The target is a JAB domain-containing protein from a Candidatus Rokubacteria bacterium, and the sequence used may be one domain of it.

Target sequence: MILTAEEISAIREHAEADYPRECCGVVLTNGVERRLMRFRNSQDEMHRRDPAKFPRDATRAYYVDGADQRKMYDLMDKGFELSVIYHSHPDTDAYFSPTDKDQAAPPPTREPVWPGITYVVLSVRKGCAAECAAFRWADATGDFVEVHRAPAGGSGRV

The site combines a helical face bearing Q69, R70 and Y73, a loop from P106 to P115, and a patch around R49 and Y63. The binder, a 74-residue minibinder, meets it with a β-sheet and a loop.

Starting binder: REREKEYAKLIKLGPGVYLFVRIIERDGTYTFYIQYLVDDKFSLNGFQAYRTKSIEEMLEIIRAAKEEALREAQ

Backbone model:
Amino acid sequence: MILTAEEISAIREHAEADYPRECCGVVLTNGVERRLMRFRNSQDEMHRRDPAKFPRDATRAYYVDGADQRKMYDLMDKGFELSVIYHSHPDTDAYFSPTDKDQAAPPPTREPVWPGITYVVLSVRKGCAAECAAFRWADATGDFVEVHRAPAGGSGRV
Amino acid sequence: REREKEYAKLIKLGPGVYLFVRIIERDGTYTFYIQYLVDDKFSLNGFQAYRTKSIEEMLEIIRAAKEEALREAQ
């Protein structure tokens, strides 16, 4: 199990609420508790401040500000570990894009920053949460692979 | 995976200025990632990635990153 039913429901609500912008967030666990952190997507602010460095708006990218990242890292200092990073794709497929791969396994090394976590991508089509897919790093291929997919209108099990 | 050792630290450099460093060591090679967190208003989203077999080179890159984070805070 990658996500609980409650987490899946909350993430779908988050993706719909943010449409047509990408939503983003994480799940952390210490083995006893799970914490869902729903982040605000600050990409439009970054695009306005520096369009040369941030050429995409929030409909095609997401950005987690420093305060939210620090809160996540503070939980990790308290014994939580990153389990899931999720984001949404408005009006496109639930796939792990080249941009997603570059963030997760940055050049020039192209090795994962978080090798054991699961990335979840949720498609939101015309404002409604649709299919979602999960991806993990596979050492054998040196790439991210799809490990699970839930179709549109499914039970929500991931 | 038992052949890899992992280290991560959020380093506070000043009010609202942080550096997050993640280091993965395998067979004497260090792959490390640096992220600058500068004030709630600005963040360098994403990781700069490095690889070296030299602990000394790694520490120098981290030291330079701390100085850059402080400059970005001004």
């Amino acid at each position: 199990m990658i996500l609980t039913a409650e987490e899946i429901s909350a993430i779908r609500e988050h993706a719909e609420a943010d449409y047509p912008r990408e939503c983003c967030g994480v799940v952390l666990t210490n083995g006893v508790e799970r914490r869902l952190m729903r982040f605000r997507n600050s990409q439009d602010e970054m695009h306005r401040r520096d369009p040369a460095k941030f050429p995409r708006d929030a409909t095609r990218a997401y950005y987690v500000d420093g305060a939210d990242q620090r809160k996540m890292y503070d939980l990790m200092d308290k014994g939580f570990e990153l389990s899931v990073i999720y984001h949404s794709h408005p009006d496109t497929d639930a796939y792990f894009s080249p941009t997603d791969k570059d963030q997760a396994a940055p050049p020039p090394t192209r090795e994962p920053v978080w090798p054991g976590i699961t990335y979840v991508v949720l498609s939101v089509r015309k404002g409604c949460a649709a299919e979602c897919a999960a991806f993990r790093w596979a050492d054998a291929t040196g790439d991210f692979v799809e490990v699970h997919r839930a179709p549109a209108g499914g039970s929500g099990r991931v | 995976r038992e052949r890899e050792k992992e280290y991560a630290k959020l380093i506070k450099l000043g009010p609202g200025v942080y550096l997050f460093v993640r280091i993965i060591e395998r067979d004497g090679t260090y792959t490390f990632y640096i992220q600058y967190l500068v004030d709630d208003k600005f963040s360098l989203n994403g990781f700069q990635a490095y690889r070296t077999k030299s602990i000394e080179e790694m520490l120098e890159i981290i030291r330079a990153a701390k100085e850059e984070a402080l400059r970005e805070a001004q």

All structures and binding effects here are computed, with no experimental measurement behind them. Each design is made from the running best and compared with it.

## Design 1: R22Y/N45Q

The binder's strand residue R22 hydrogen-bonds to the target's V113 backbone and lies against V113 and W114. In the binder's loop, N45 hydrogen-bonds to target Y63 and Q69. The pair of substitutions is predicted to diminish binding sharply. No reliable binding arrangement emerges; disrupted hydrogen bonds at either position could be responsible.

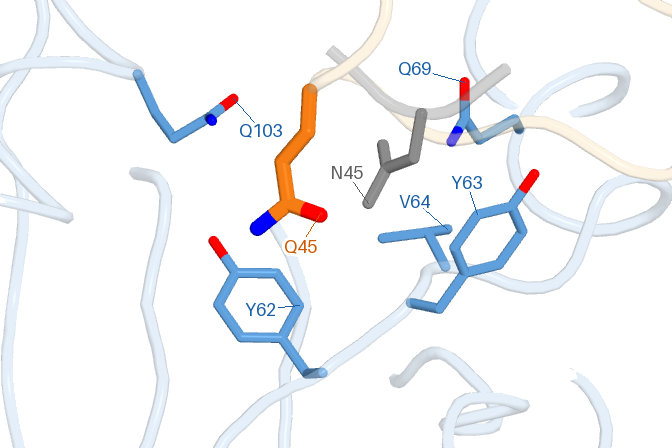
N45Q near target Y63, V64 and Q69, with the old side chain gray, the new one orange and target residues blue. In every panel, a dashed line is a polar contact in that particular model; the text follows the consensus of the predictions, so the two can differ.

## Design 2: Y33F

On the binder's third strand, Y33 touches target P106 and V113 and hydrogen-bonds to the E111 backbone. Removing its hydroxyl is predicted to boost binding, and this becomes the running best. F33 rests against E111 and V113, and binder T31 also reaches E111. The ring may settle better on this largely nonpolar loop with no hydroxyl to satisfy.

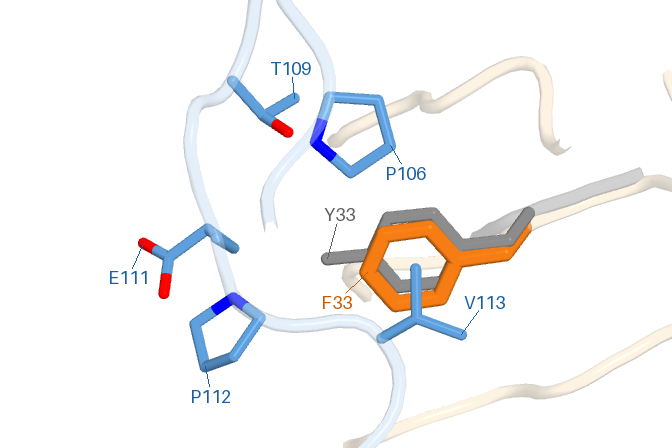
Y33F beside target P106, E111 and V113.

## Design 3: L37K/L44A/F47L

The binder's strand residue L37 lies against target Q69 and Y73. In its loop, L44 grazes target Y63 and F47 contacts V113. This design ranks far lower, and the model cannot place it with confidence. A lysine near target R70 and the loss of an aromatic ring are both plausible costs, but neither is tested alone.

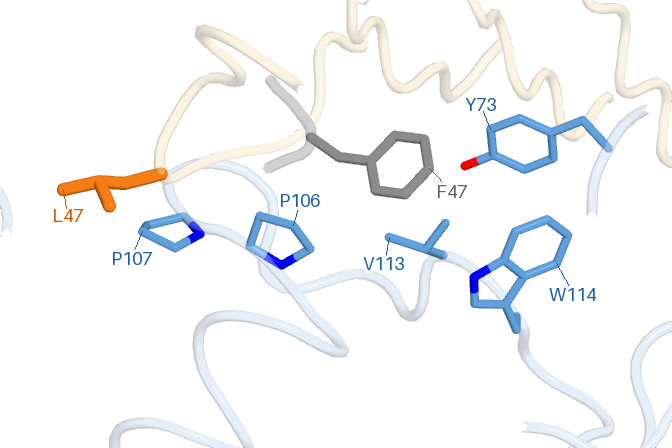
F47L, overlaid on the earlier design's pose, near target P106, V113 and W114.

## Design 4: R22K

Binder R22 still hydrogen-bonds to the target's V113 backbone and touches V113 and W114. Lysine is superior by the score and is carried forward. It keeps the hydrogen bond and the W114 contact, so an amine seems an adequate donor for the backbone carbonyl. The contacts do not explain the gain itself.

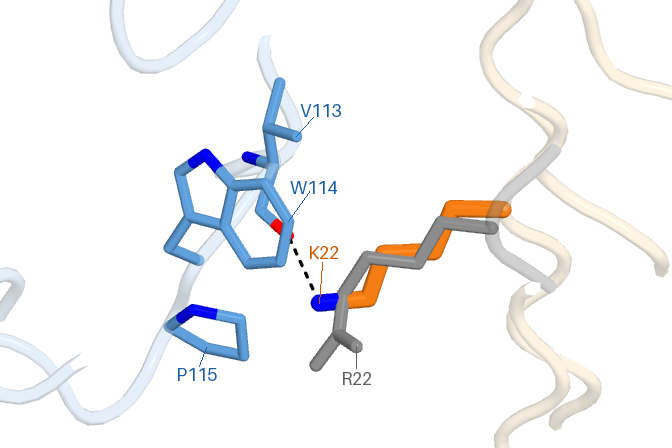
R22K beside target V113, W114 and P115.

## Design 5: F20Y

F20, on the binder's second strand, sits against target Y73 and W114. Adding a hydroxyl leaves the ranking about the same, and phenylalanine stays. Tyrosine touches the same aromatic partners, suggesting that the ring does the work.

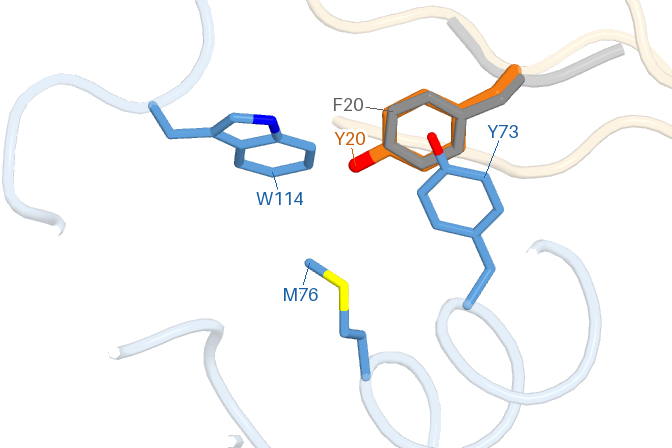
F20Y with target Y73, M76 and W114.

## Design 6: D39E/G46M/R51K

In the binder's loop, D39 touches target A67 and forms a salt bridge with R70, while G46 has no lasting contact. On the last strand, binder R51 engages target T109 and pairs with E111. Together the substitutions rank higher and give a new running best. E39 and K51 preserve the salt bridges, and the binder's new M46 reaches target Q103. That added surface may help, though no single substitution can be credited.

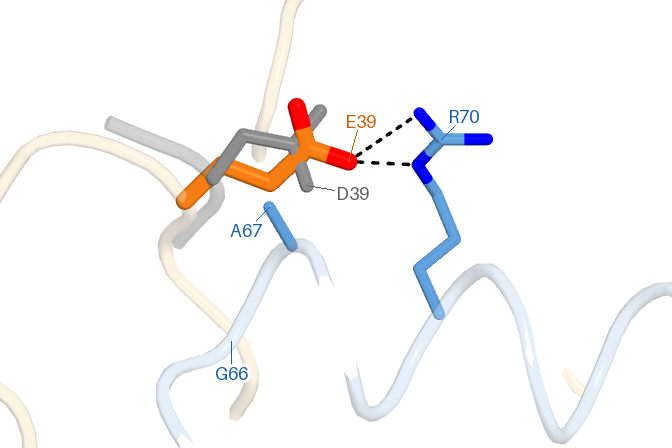
D39E near target G66, A67 and R70.

## Design 7: R1M/L10E/F42I

The binder's terminal R1 brushes target P115, its first-strand L10 touches Y73, and its loop residue F42 lies against target M46, K53 and F54. The combination is inferior by the score. M1 makes no stable contact, and I42 shifts toward target R49 and Y63. E10 gains a salt bridge with R70 but sits near the target's D74 and D77, where repulsion may outweigh it.

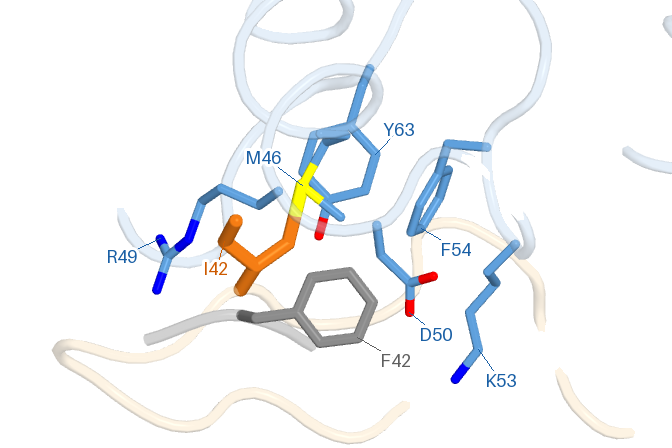
F42I among target M46, R49, K53, F54 and Y63.

## Design 8: L10V

Binder L10, which rests on target Y73, changes alone here. Valine is predicted to diminish binding. It still touches Y73, but binder I24 and E39 lose packing elsewhere. The shorter, β-branched side chain probably fits the helical face less well.

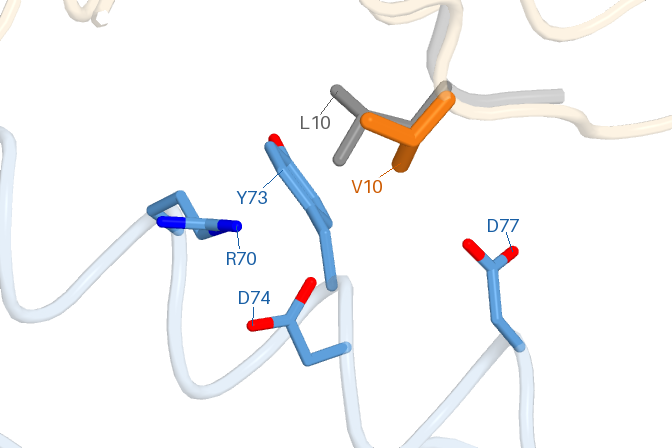
L10V facing target R70, Y73 and D74.

## Design 9: K22F/F33Y/F42Y

Binder K22 hydrogen-bonds to the target's V113 backbone, F33 lies along target E111 to V113, and F42 touches target M46, K53 and F54. The design ranks far lower and yields no dependable model of the complex. Phenylalanine at 22 cannot donate the side-chain hydrogen bond, and F33Y undoes an earlier gain, so several costs may add up.

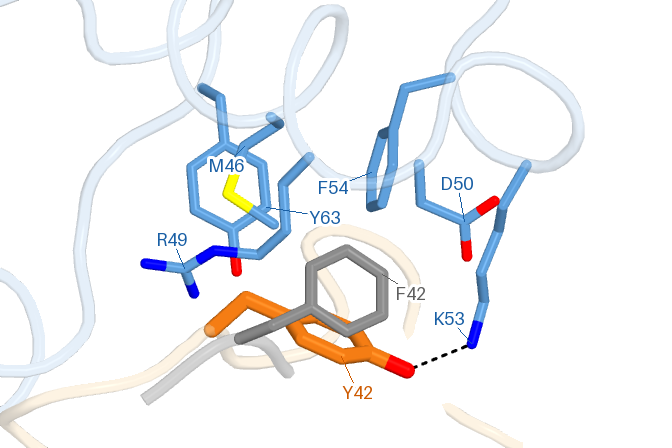
F42Y near target M46, K53 and F54.

## Design 10: K51I

On the binder's last strand, K51 lies against target E111 and forms a salt bridge with it. Isoleucine is inferior by the score. It touches T109 instead, and the bridge is gone. Since arginine and lysine both pair with E111, positive charge is probably what this position contributes.

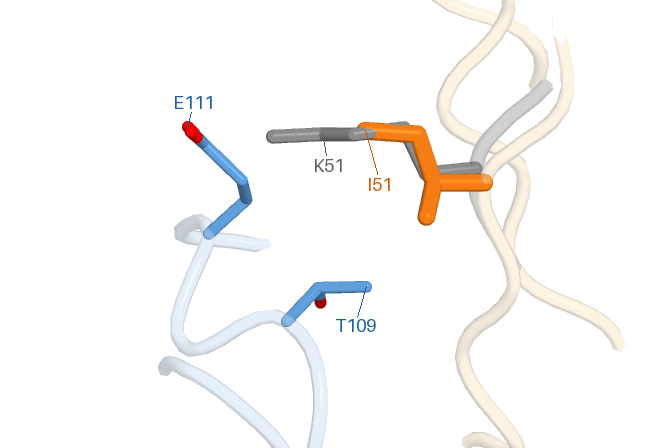
K51I beside target T109 and E111.

## Design 11: Y18F/F33L/N45H

The binder's strand residues Y18 and F33 touch target R70 and E111 to V113, respectively. Its N45 rests on target Y63 and hydrogen-bonds to the V64 backbone. Predicted binding is greatly diminished. F18 keeps its contact, but L33 trades E111 and P112 for P106, and H45 loses the hydrogen bond. Those last changes look the likelier causes.

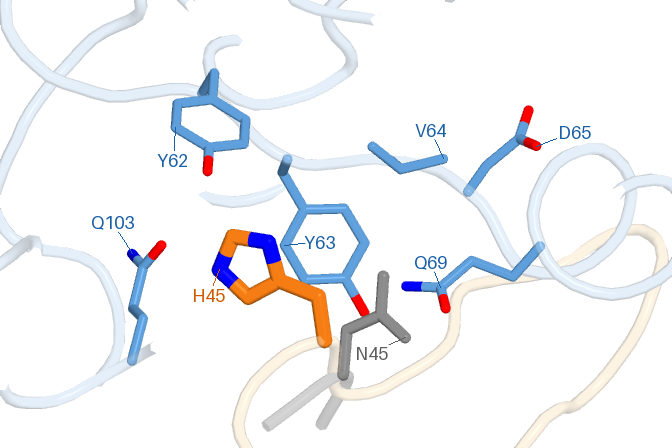
N45H near target Y63, V64 and Q69.

## Design 12: F42A/L44S

In the binder's loop, F42 lies against target M46, K53 and F54, while L44 only skims K53, F54 and Y63. Shrinking both is predicted to boost binding, and the pair joins the running best. A42 touches target R49 and makes a backbone hydrogen bond to K53, while S44 remains peripheral. The backbone of binder D40 also bonds to R49. Less bulk may let the loop's main chain approach the target.

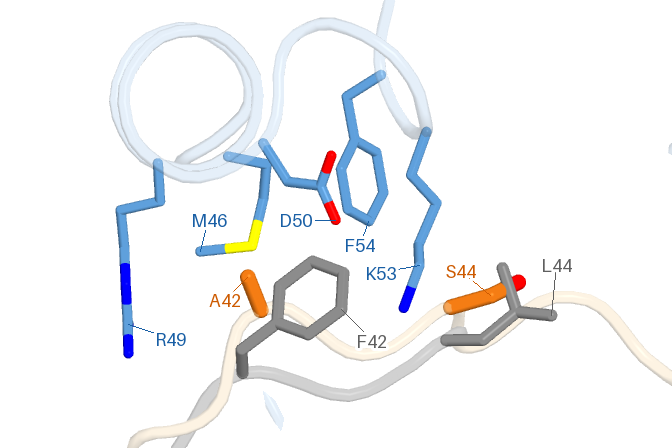
F42A and L44S near target R49, K53 and F54.

## Design 13: S43I/F47D

In the same binder loop, S43 makes a backbone hydrogen bond to target Y63, and F47 touches V113. The result is far inferior by the score. The binder shifts, both new residues make only glancing contact, and the bonds to target Y63 and R49 from positions 43 and 40 disappear. Isoleucine may distort the loop, and aspartate is a poor partner for nonpolar V113.

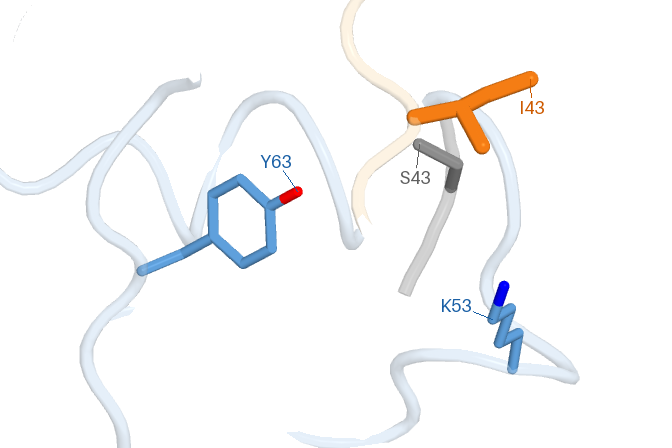
S43I near target K53 and Y63.

## Design 14: L10H/K22L/T31R

On the binder's sheet, L10 touches target R70 and Y73, K22 hydrogen-bonds to the V113 backbone, and T31 touches E111. This design ranks far lower, even though H10 gains a hydrogen bond to target D74 and R31 a salt bridge with E111. L22 keeps its packing but loses the backbone bond, a suspected cause that fits the earlier designs with tyrosine or phenylalanine there.

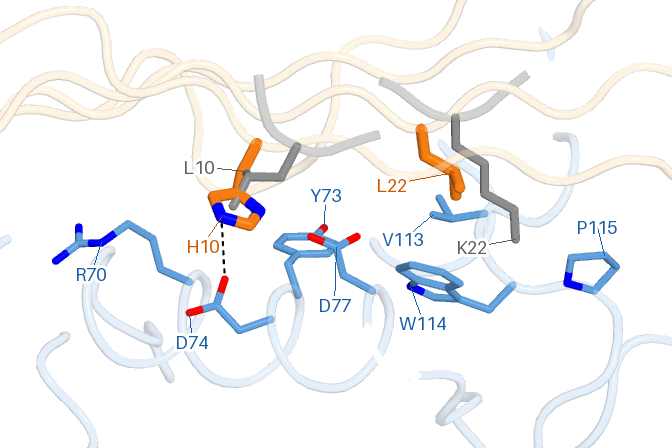
L10H and K22L with target Y73, D74, V113 and W114.

## Design 15: K5R/K22R/L37I

Among these binder strand residues, K5 has no persistent target contact, K22 bonds to target V113, and L37 touches Q69 and Y73. Predicted binding is essentially unchanged, so the running best stands. R5 stays uninvolved, R22 keeps the hydrogen bond, and I37 touches target G66 and Y73. Each keeps its chemical character, and lysine's earlier advantage at 22 is not evident in this combination.

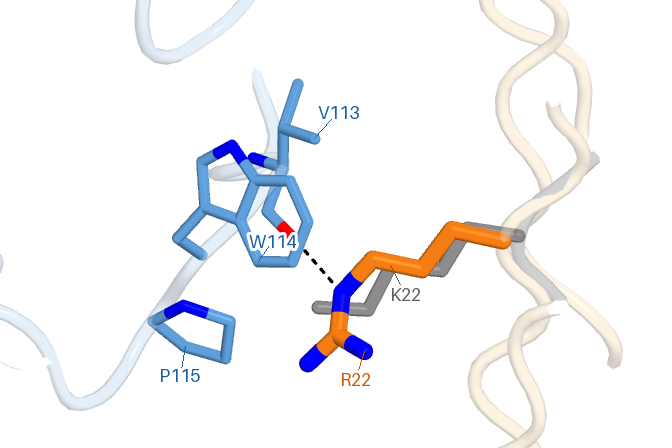
K22R next to target V113, W114 and P115.

## Design 16: L10V/L37S/Y50S

Binder L10 and L37 both touch target Y73, and Y50, on the binder's last strand, grazes T109. The smaller side chains rank lower. V10 keeps its contacts and S50 stays marginal, but S37 leaves Y73, while binder F20 loses W114 and Q35 its hydrogen bond to Y73. Thinner packing on the helix is a likely cost, although L10V was already unfavorable alone.

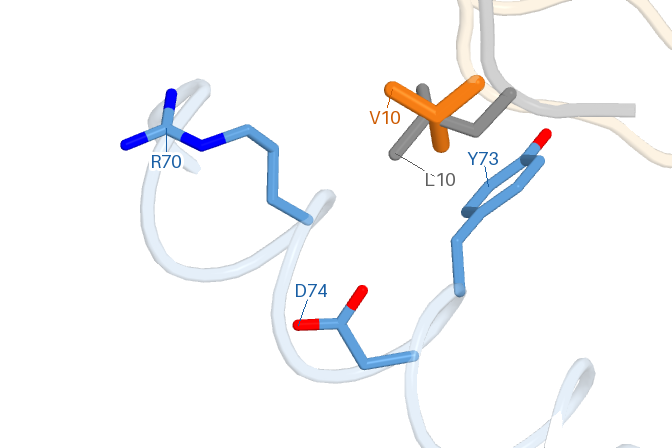
L10V against target R70, Y73 and D74.

## Design 17: Y30F

Y30, on the binder's third strand, makes no sustained contact with the target. Phenylalanine is about equal by the score and is not kept. It too stays outside the interface, which probably explains the indifference.

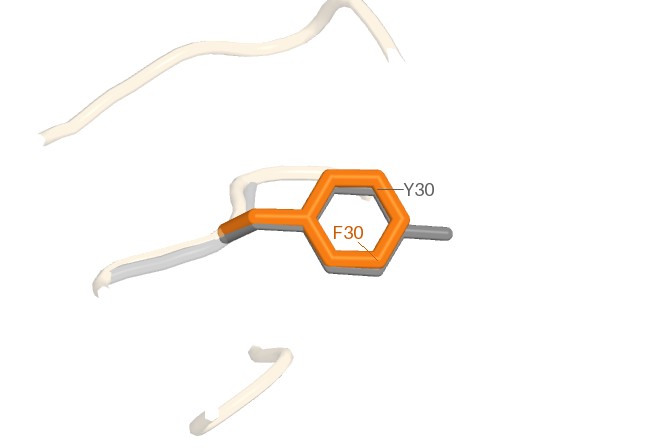
Y30F, with no target residue close enough to be drawn.

## Design 18: A42E/S44W

In the binder's loop, A42 touches target R49 and bonds through its backbone to K53, while S44 brushes K53 and F54. These substitutions are predicted to diminish binding. Both new residues touch only lightly, E42 forms no salt bridge, and the backbone bonds to R49 and K53 are lost. Added bulk may hold the loop away.

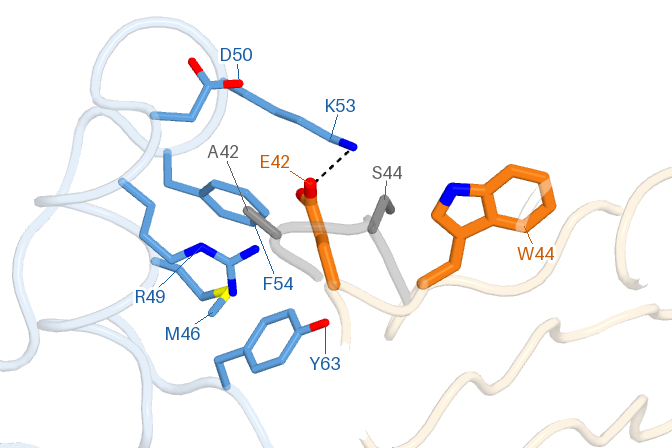
A42E and S44W near target R49, K53, F54 and Y63.

## The overall best

Design 12 is the overall best, carrying R22K/Y33F/D39E/F42A/L44S/G46M/R51K. It ranks far higher than the start, and its interface is predicted with confidence.

Final binder: REREKEYAKLIKLGPGVYLFVKIIERDGTYTFFIQYLVEDKASSNMFQAYKTKSIEEMLEIIRAAKEEALREAQ

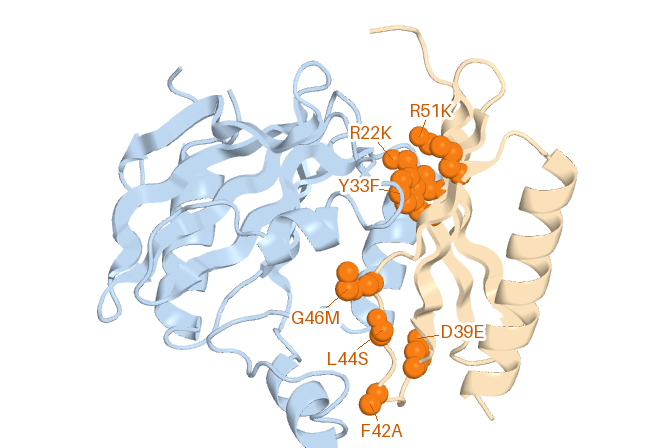
The final complex, with the target pale blue, the binder pale orange and side chains that differ from the start as orange spheres.

## What this target wants

Against the target's Y73 and W114, the predictions favor a hydrophobic sheet face: leucine at binder position 10, an aromatic ring at 20, and leucine or isoleucine at 37. Binder Q35 adds hydrogen bonds to Q69 and Y73, though it was never varied.

Along the target's P106 to P115 loop, they favor lysine or arginine at binder position 22 to bond with the V113 backbone, phenylalanine at 33, and a positive charge at 51 opposite E111. F47 is worth keeping against V113, although it only changed alongside other positions.

In the binder's loop, the favored pattern is an acid at 39 facing target R70, small residues at 42 to 44 that allow backbone hydrogen bonds, and asparagine at 45. Methionine at 46 arrived in a favorable combination.

The predictions argue against valine at 10 and losing the charge at 51. Less directly, they disfavor an acid at 10 near target D74 and D77, hydrophobic residues at 22, polar ones at 37 or 47, and bulk at 42 to 44. New salt bridges did not rescue designs that disturbed these features.